Engineer: What is the target, and where is the site?

Analyst: It is a SocA-like antitoxin protein with a Panacea domain, from an unclassified Polynucleobacter. The site is largely helical, combining the C-terminal stretch with nearby loops and helices.

Engineer: The target sequence is: MFNERKVAQMATFFLRKESNARMSHLKLMKLLYLSDREAIKSFGMPISGDLYVSMPHGPVLSKTLNLMDGDIESQDGGWESWISDKENHEVAVRSSVAHRELDELSRAELEVLEIVWGNFGGMDKWTIRDWTHINCPEWHDPNGSSYSLEFDDIVKALEKSKKFDKETAAQIIVSHKSAQDIDNLFASI

The starting design, a two-helix minibinder of 63 residues, is: SFLDYLKSLQRLFDRLKQQLKKYRKMARKNSDKKEKKRLKEYLKAFVTKGMNILVNNYIKLLD

Analyst: All structures and outcomes here are computed predictions, with nothing measured. Each variant changes the binder and is compared with the incumbent, the best design so far.

Engineer: What happens with leucine in place of Phe13 and glutamate in place of Arg24?

Analyst: The modelled interface holds level, so the starting design stays. Leu13 keeps the ring's contacts with target Ser175, Ser178 and Ile182, losing Ala179. Glu24 still hydrogen-bonds to target Ser188, whose hydroxyl can partner either charge.

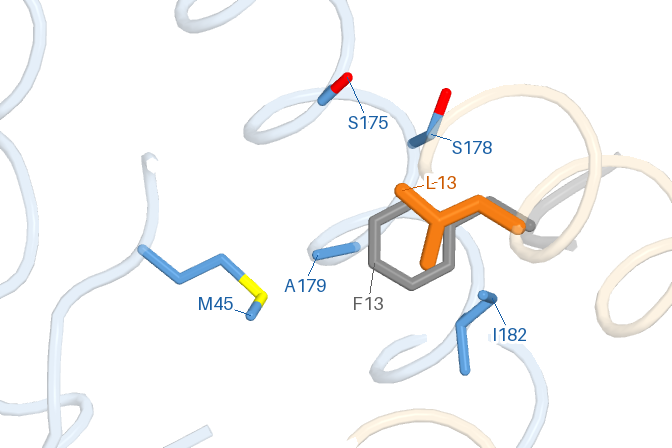
Leucine in place of Phe13 near target Ser175, Ser178, Ala179 and Ile182, with the old side chain gray, the new orange and target residues blue. The close-ups each come from a single predicted structure, whose polar contacts are dashed; some don't hold up in repeat predictions, and the text doesn't count them.

Engineer: And histidine in place of Tyr5, with aspartate in place of Asn56?

Analyst: The modelled interface improves, and this becomes the incumbent. His5 preserves tyrosine's packing and backbone hydrogen bond with target Phe43. Asn56 only grazed the target, whereas Asp56 hydrogen-bonds to its Ser106 and the backbone of Ala108. That new anchor plausibly helps, though neither change is isolated.

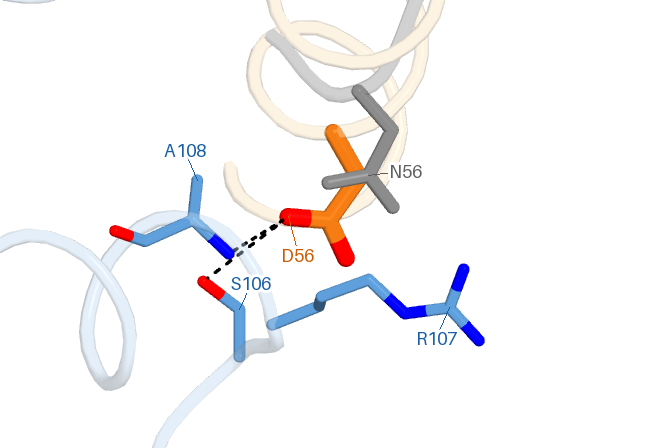
Aspartate in place of Asn56, beside target Ser106, Arg107 and Ala108.

Engineer: What about glutamate in place of both Phe13 and Tyr23, and valine in place of Leu43?

Analyst: The modelled interface deteriorates sharply. Binder Val43 still meets target Phe186, but Glu23 nearly loses target Ile189. Glu13 puts a charge against target Ile182, probably a costly substitute for nonpolar packing.

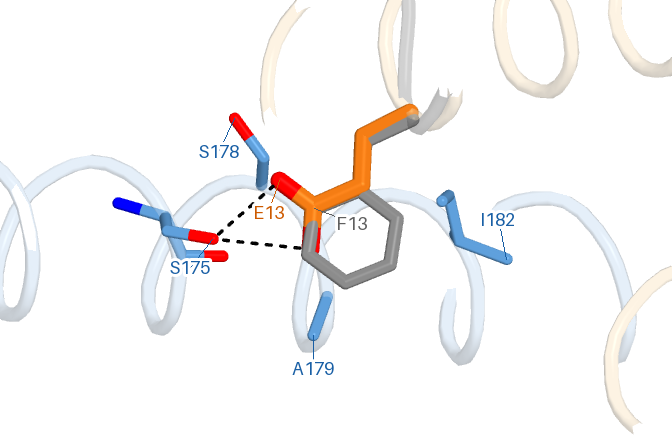
Glutamate in place of Phe13, with target Ser175, Ser178, Ala179 and Ile182.

Engineer: Suppose we have alanine in place of Gln10, tryptophan in place of Tyr23 and leucine in place of Arg24.

Analyst: That makes the modelled interface deteriorate. Ala10 cannot make glutamine's hydrogen bonds to target Ser175 and Ser178, Leu24 gives up the one to target Ser188, and Trp23 leaves target Ile189. Any of these losses could contribute.

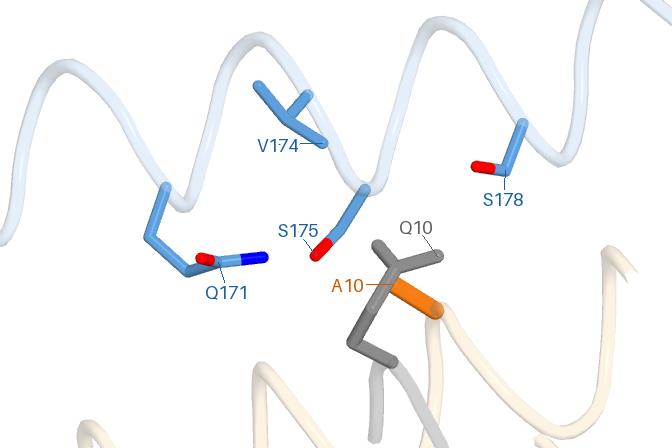
Alanine in place of Gln10, near target Gln171, Val174, Ser175 and Ser178.

Engineer: How about lysine in place of Arg24 and alanine in place of Ile53?

Analyst: The modelled interface deteriorates badly. Lys24 keeps the bond to target Ser188, and position 53 has no stable target contact either way, so local contacts explain little. Binder His5 loses its bond to target Phe43, perhaps because trimming Ile53 unsettles the binder's helices.

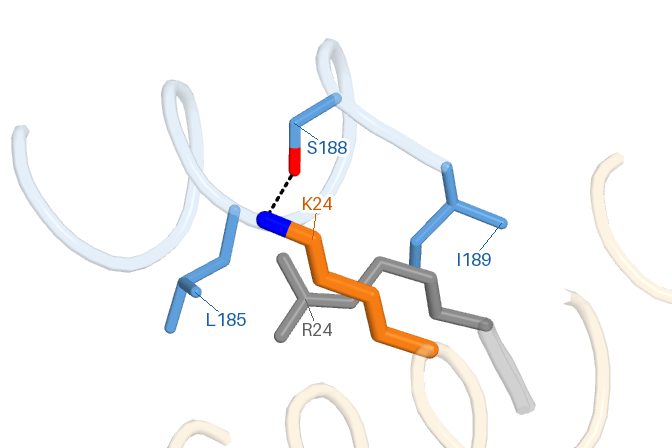
Lysine in place of Arg24, beside target Leu185, Ser188 and Ile189.

Engineer: And lysine in place of Arg24, with isoleucine in place of Val55?

Analyst: The modelled interface is essentially unchanged. Lys24 reproduces arginine's contacts, and Ile55 reaches target Met45 as well as Phe43, without evident benefit. Lysine's tolerance here points to Ala53 as the previous variant's problem.

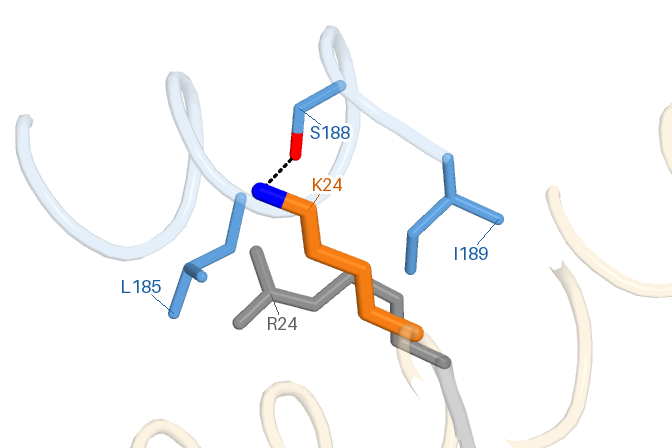
Lysine in place of Arg24, with target Leu185, Ser188 and Ile189.

Engineer: What about leucine in place of both Arg24 and Asp56, and alanine in place of Ile59?

Analyst: Here the modelled interface deteriorates steeply. Leu24 cannot bond to target Ser188, Leu56 forfeits the bonds to target Ser106 and Ala108, and Ala59 scarcely reaches Ala108, where isoleucine packed. The second helix probably loses its hold on that patch.

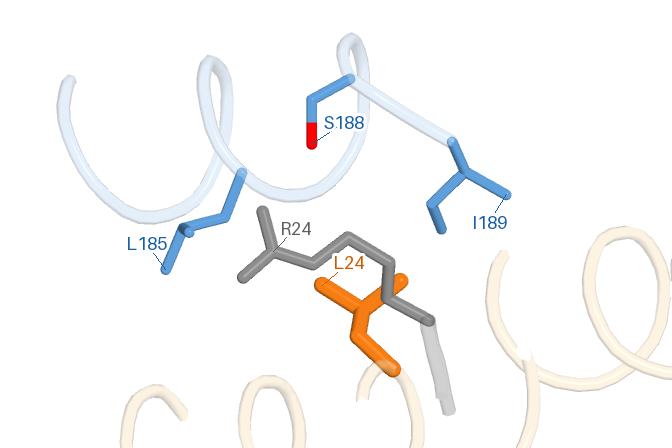
Leucine in place of Arg24, near target Leu185, Ser188 and Ile189.

Engineer: Take tyrosine in place of Leu6, valine in place of Leu9 and serine in place of Asn52.

Analyst: The modelled interface deteriorates severely, with no reliable placement of the binder. In the incumbent, Leu6 rests on target Gln171 and Ile172, Leu9 on target Met45, and Asn52 bonds to target Lys6. Tyrosine may crowd and the smaller residues fall short, but the new contacts are unknown.

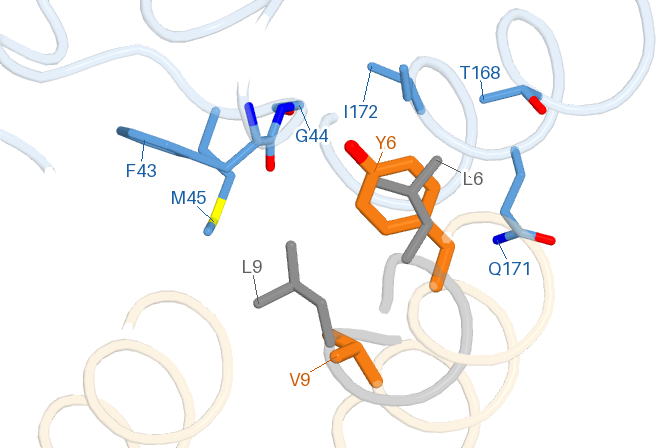
Tyrosine in place of Leu6 and valine in place of Leu9, with target Phe43, Met45, Gln171 and Ile172.

Engineer: What comes of leucine in place of Phe13, valine in place of Leu20 and aspartate in place of Asn52?

Analyst: The modelled interface improves, and all three carry forward into the new incumbent. Asp52 turns a hydrogen bond with target Lys6 into a salt bridge, despite the like charge of target Glu109 nearby. Leu13 and Val20 both lose target Ile182 but keep their other packing. The charge pairing is a plausible cause, though it is not tested alone.

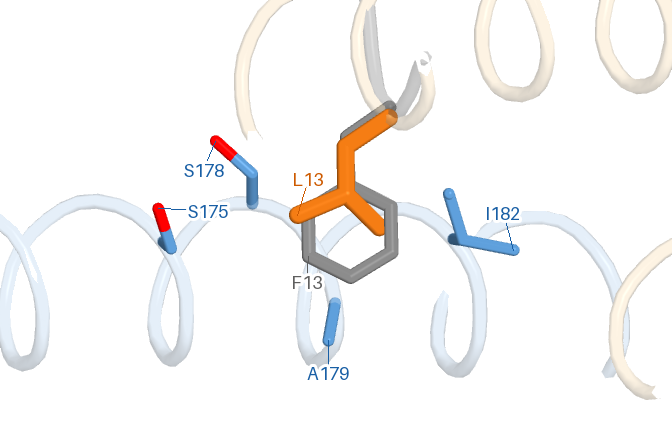
Leucine in place of Phe13, beside target Ser175, Ser178, Ala179 and Ile182.

Engineer: And tyrosine in place of Leu13, glutamate in place of Arg24 and alanine in place of Tyr58?

Analyst: With these, the modelled interface deteriorates. Tyr13 regains target Ile182, but Glu24 loses target Ser188 and Leu185, and Ala58 drops a faint contact with target Ser42 and Phe43. Glutamate at 24 was tolerated earlier, so its charge alone is an unlikely explanation.

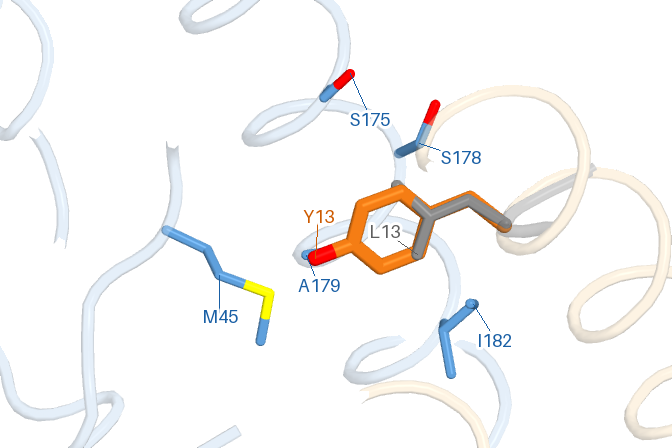
Tyrosine in place of Leu13, with target Ser175, Ser178, Ala179 and Ile182.

Engineer: How does lysine in place of Arg24 fare with methionine in place of Lys44?

Analyst: The modelled interface stays about the same. Lys24 loses target Leu185 but retains Ser188 and Ile189. Met44 lies against target Met1 and Phe186 as lysine did, suggesting that the long nonpolar stem provides this contact.

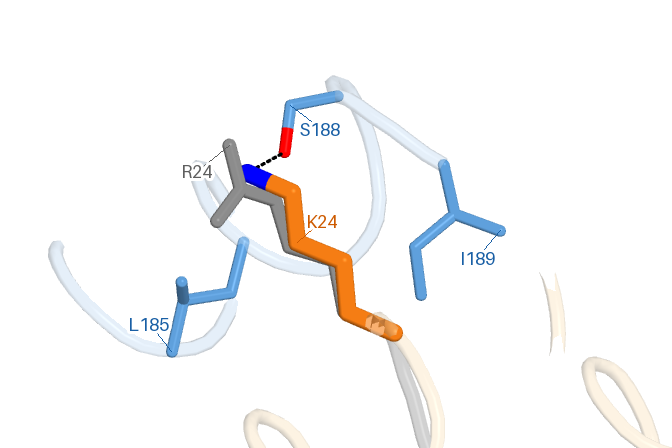
Lysine in place of Arg24, near target Leu185, Ser188 and Ile189.

Engineer: What about tryptophan in place of Val20 and glutamine in place of Arg24?

Analyst: A large setback: the modelled interface deteriorates. Trp20 trades target Phe186 for Ile189, while Gln24 loses all stable target contact. The bulky ring may push this end of the helix out of position.

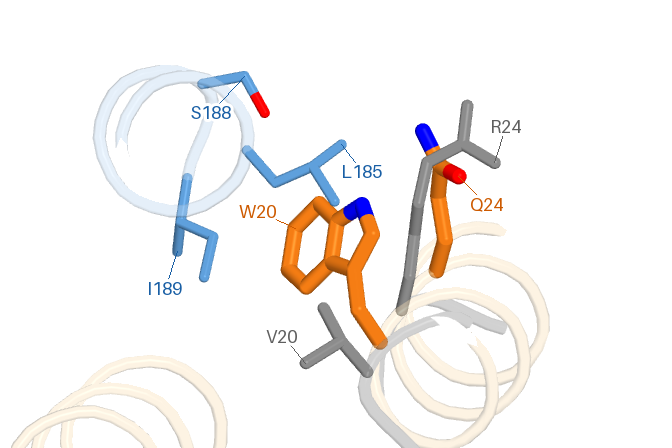
Tryptophan in place of Val20 and glutamine in place of Arg24, with the old binder overlaid on the new pose beside target Leu185, Ser188 and Ile189.

Engineer: And methionine in place of Lys44, with glutamine in place of Asp63?

Analyst: The modelled interface deteriorates. Met44 keeps the same partners and was tolerated before, which casts suspicion on Gln63. Yet that change removes a like-charge approach to target Glu111, so the contacts leave the result unexplained.

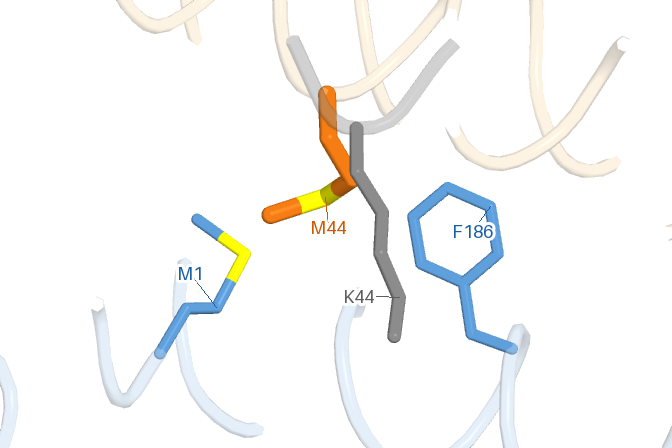
Methionine in place of Lys44, against target Met1 and Phe186.

Engineer: Consider lysine in place of Arg24, methionine in place of Lys44 and glutamine in place of Leu62.

Analyst: There is no appreciable shift in the modelled interface. Lys24 and Met44 behave as they did when paired before. Position 62 has no lasting target contact with either residue, which probably explains its tolerance.

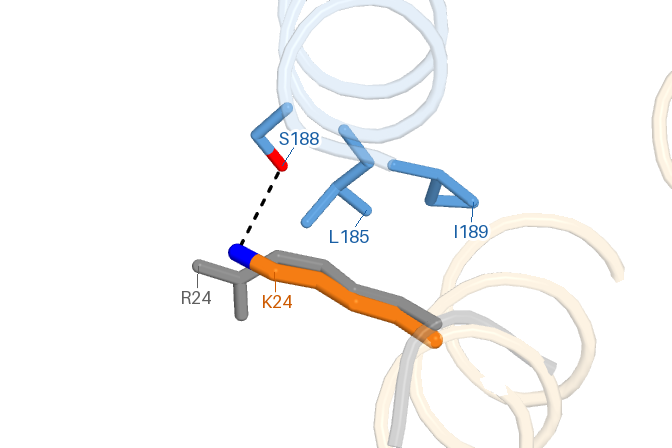
Lysine in place of Arg24, shown with target Leu185, Ser188 and Ile189.

Engineer: What about valine in place of His5, and methionine in place of both Leu9 and Val47?

Analyst: The modelled interface deteriorates greatly. Val5 loses both the packing and the hydrogen bond with target Phe43, Met9 leaves target Met45, and Met47 moves from target Phe186 to Met1 and Ile182. Weakening the hold on both aromatic residues may be the cost.

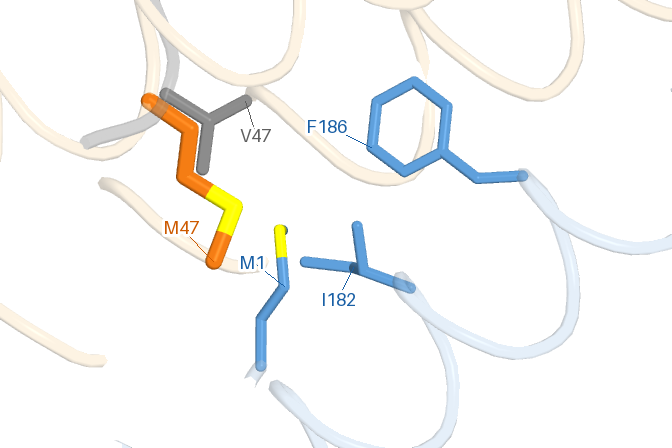
Methionine in place of Val47, near target Met1, Ile182 and Phe186.

Engineer: And tyrosine in place of both Leu3 and Leu13, with serine in place of Lys49?

Analyst: The modelled interface deteriorates by a wide margin. Tyr3 keeps target Glu167, Tyr13 adds target Ile182, and position 49 remains out of stable contact, so these contacts offer no clear cause. Elsewhere, binder Asp56 loses its bond to target Ser106, hinting at a shifted pose.

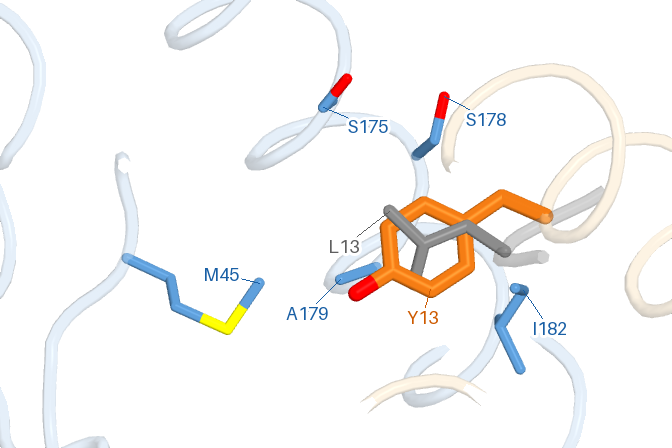
Tyrosine in place of Leu13, beside target Ser175, Ser178, Ala179 and Ile182.

Engineer: Which design is best overall?

Analyst: The incumbent carrying His5, Leu13, Val20, Asp52 and Asp56. Its modelled interface is confidently predicted and improves greatly on the starting design's. Its sequence is: SFLDHLKSLQRLLDRLKQQVKKYRKMARKNSDKKEKKRLKEYLKAFVTKGMDILVDNYIKLLD

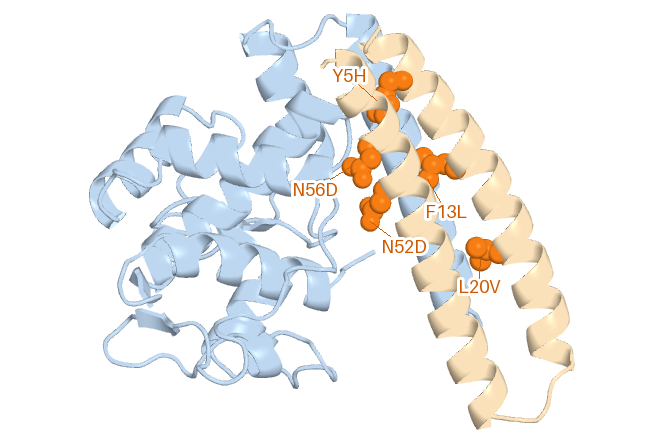
The final complex, with the target pale blue, the binder pale orange and side chains differing from the start as orange spheres.

Engineer: So what does this target want from a binder?

Analyst: The predictions favor nonpolar packing flanked by polar anchors. On the first helix, Phe2, Leu6 and Leu9 cover the target's Phe43, Ile172 and Met45 region, while a hydrogen-bonding ring at 5 meets Phe43's backbone. Leucine or phenylalanine fits at 13, and a modest aliphatic residue at 20. Gln10 bonds to target Ser175 and Ser178, Lys17 pairs with target Asp181, and arginine or lysine at 24 reaches target Ser188.

On the second helix, Lys40, Leu43, Lys44 and Val47 surround target Phe186. The predictions favor aspartate at 52 facing target Lys6, and at 56 facing target Ser106 and Ala108, with Ile59 packing alongside.

They disfavor variants with glutamate or tyrosine at 13, large rings at 6 or 20, or nonpolar replacements for the hydrogen-bonding residues, although those changes always came with others. Trimming Ile53 also looks risky, even though it makes no stable contact with the target.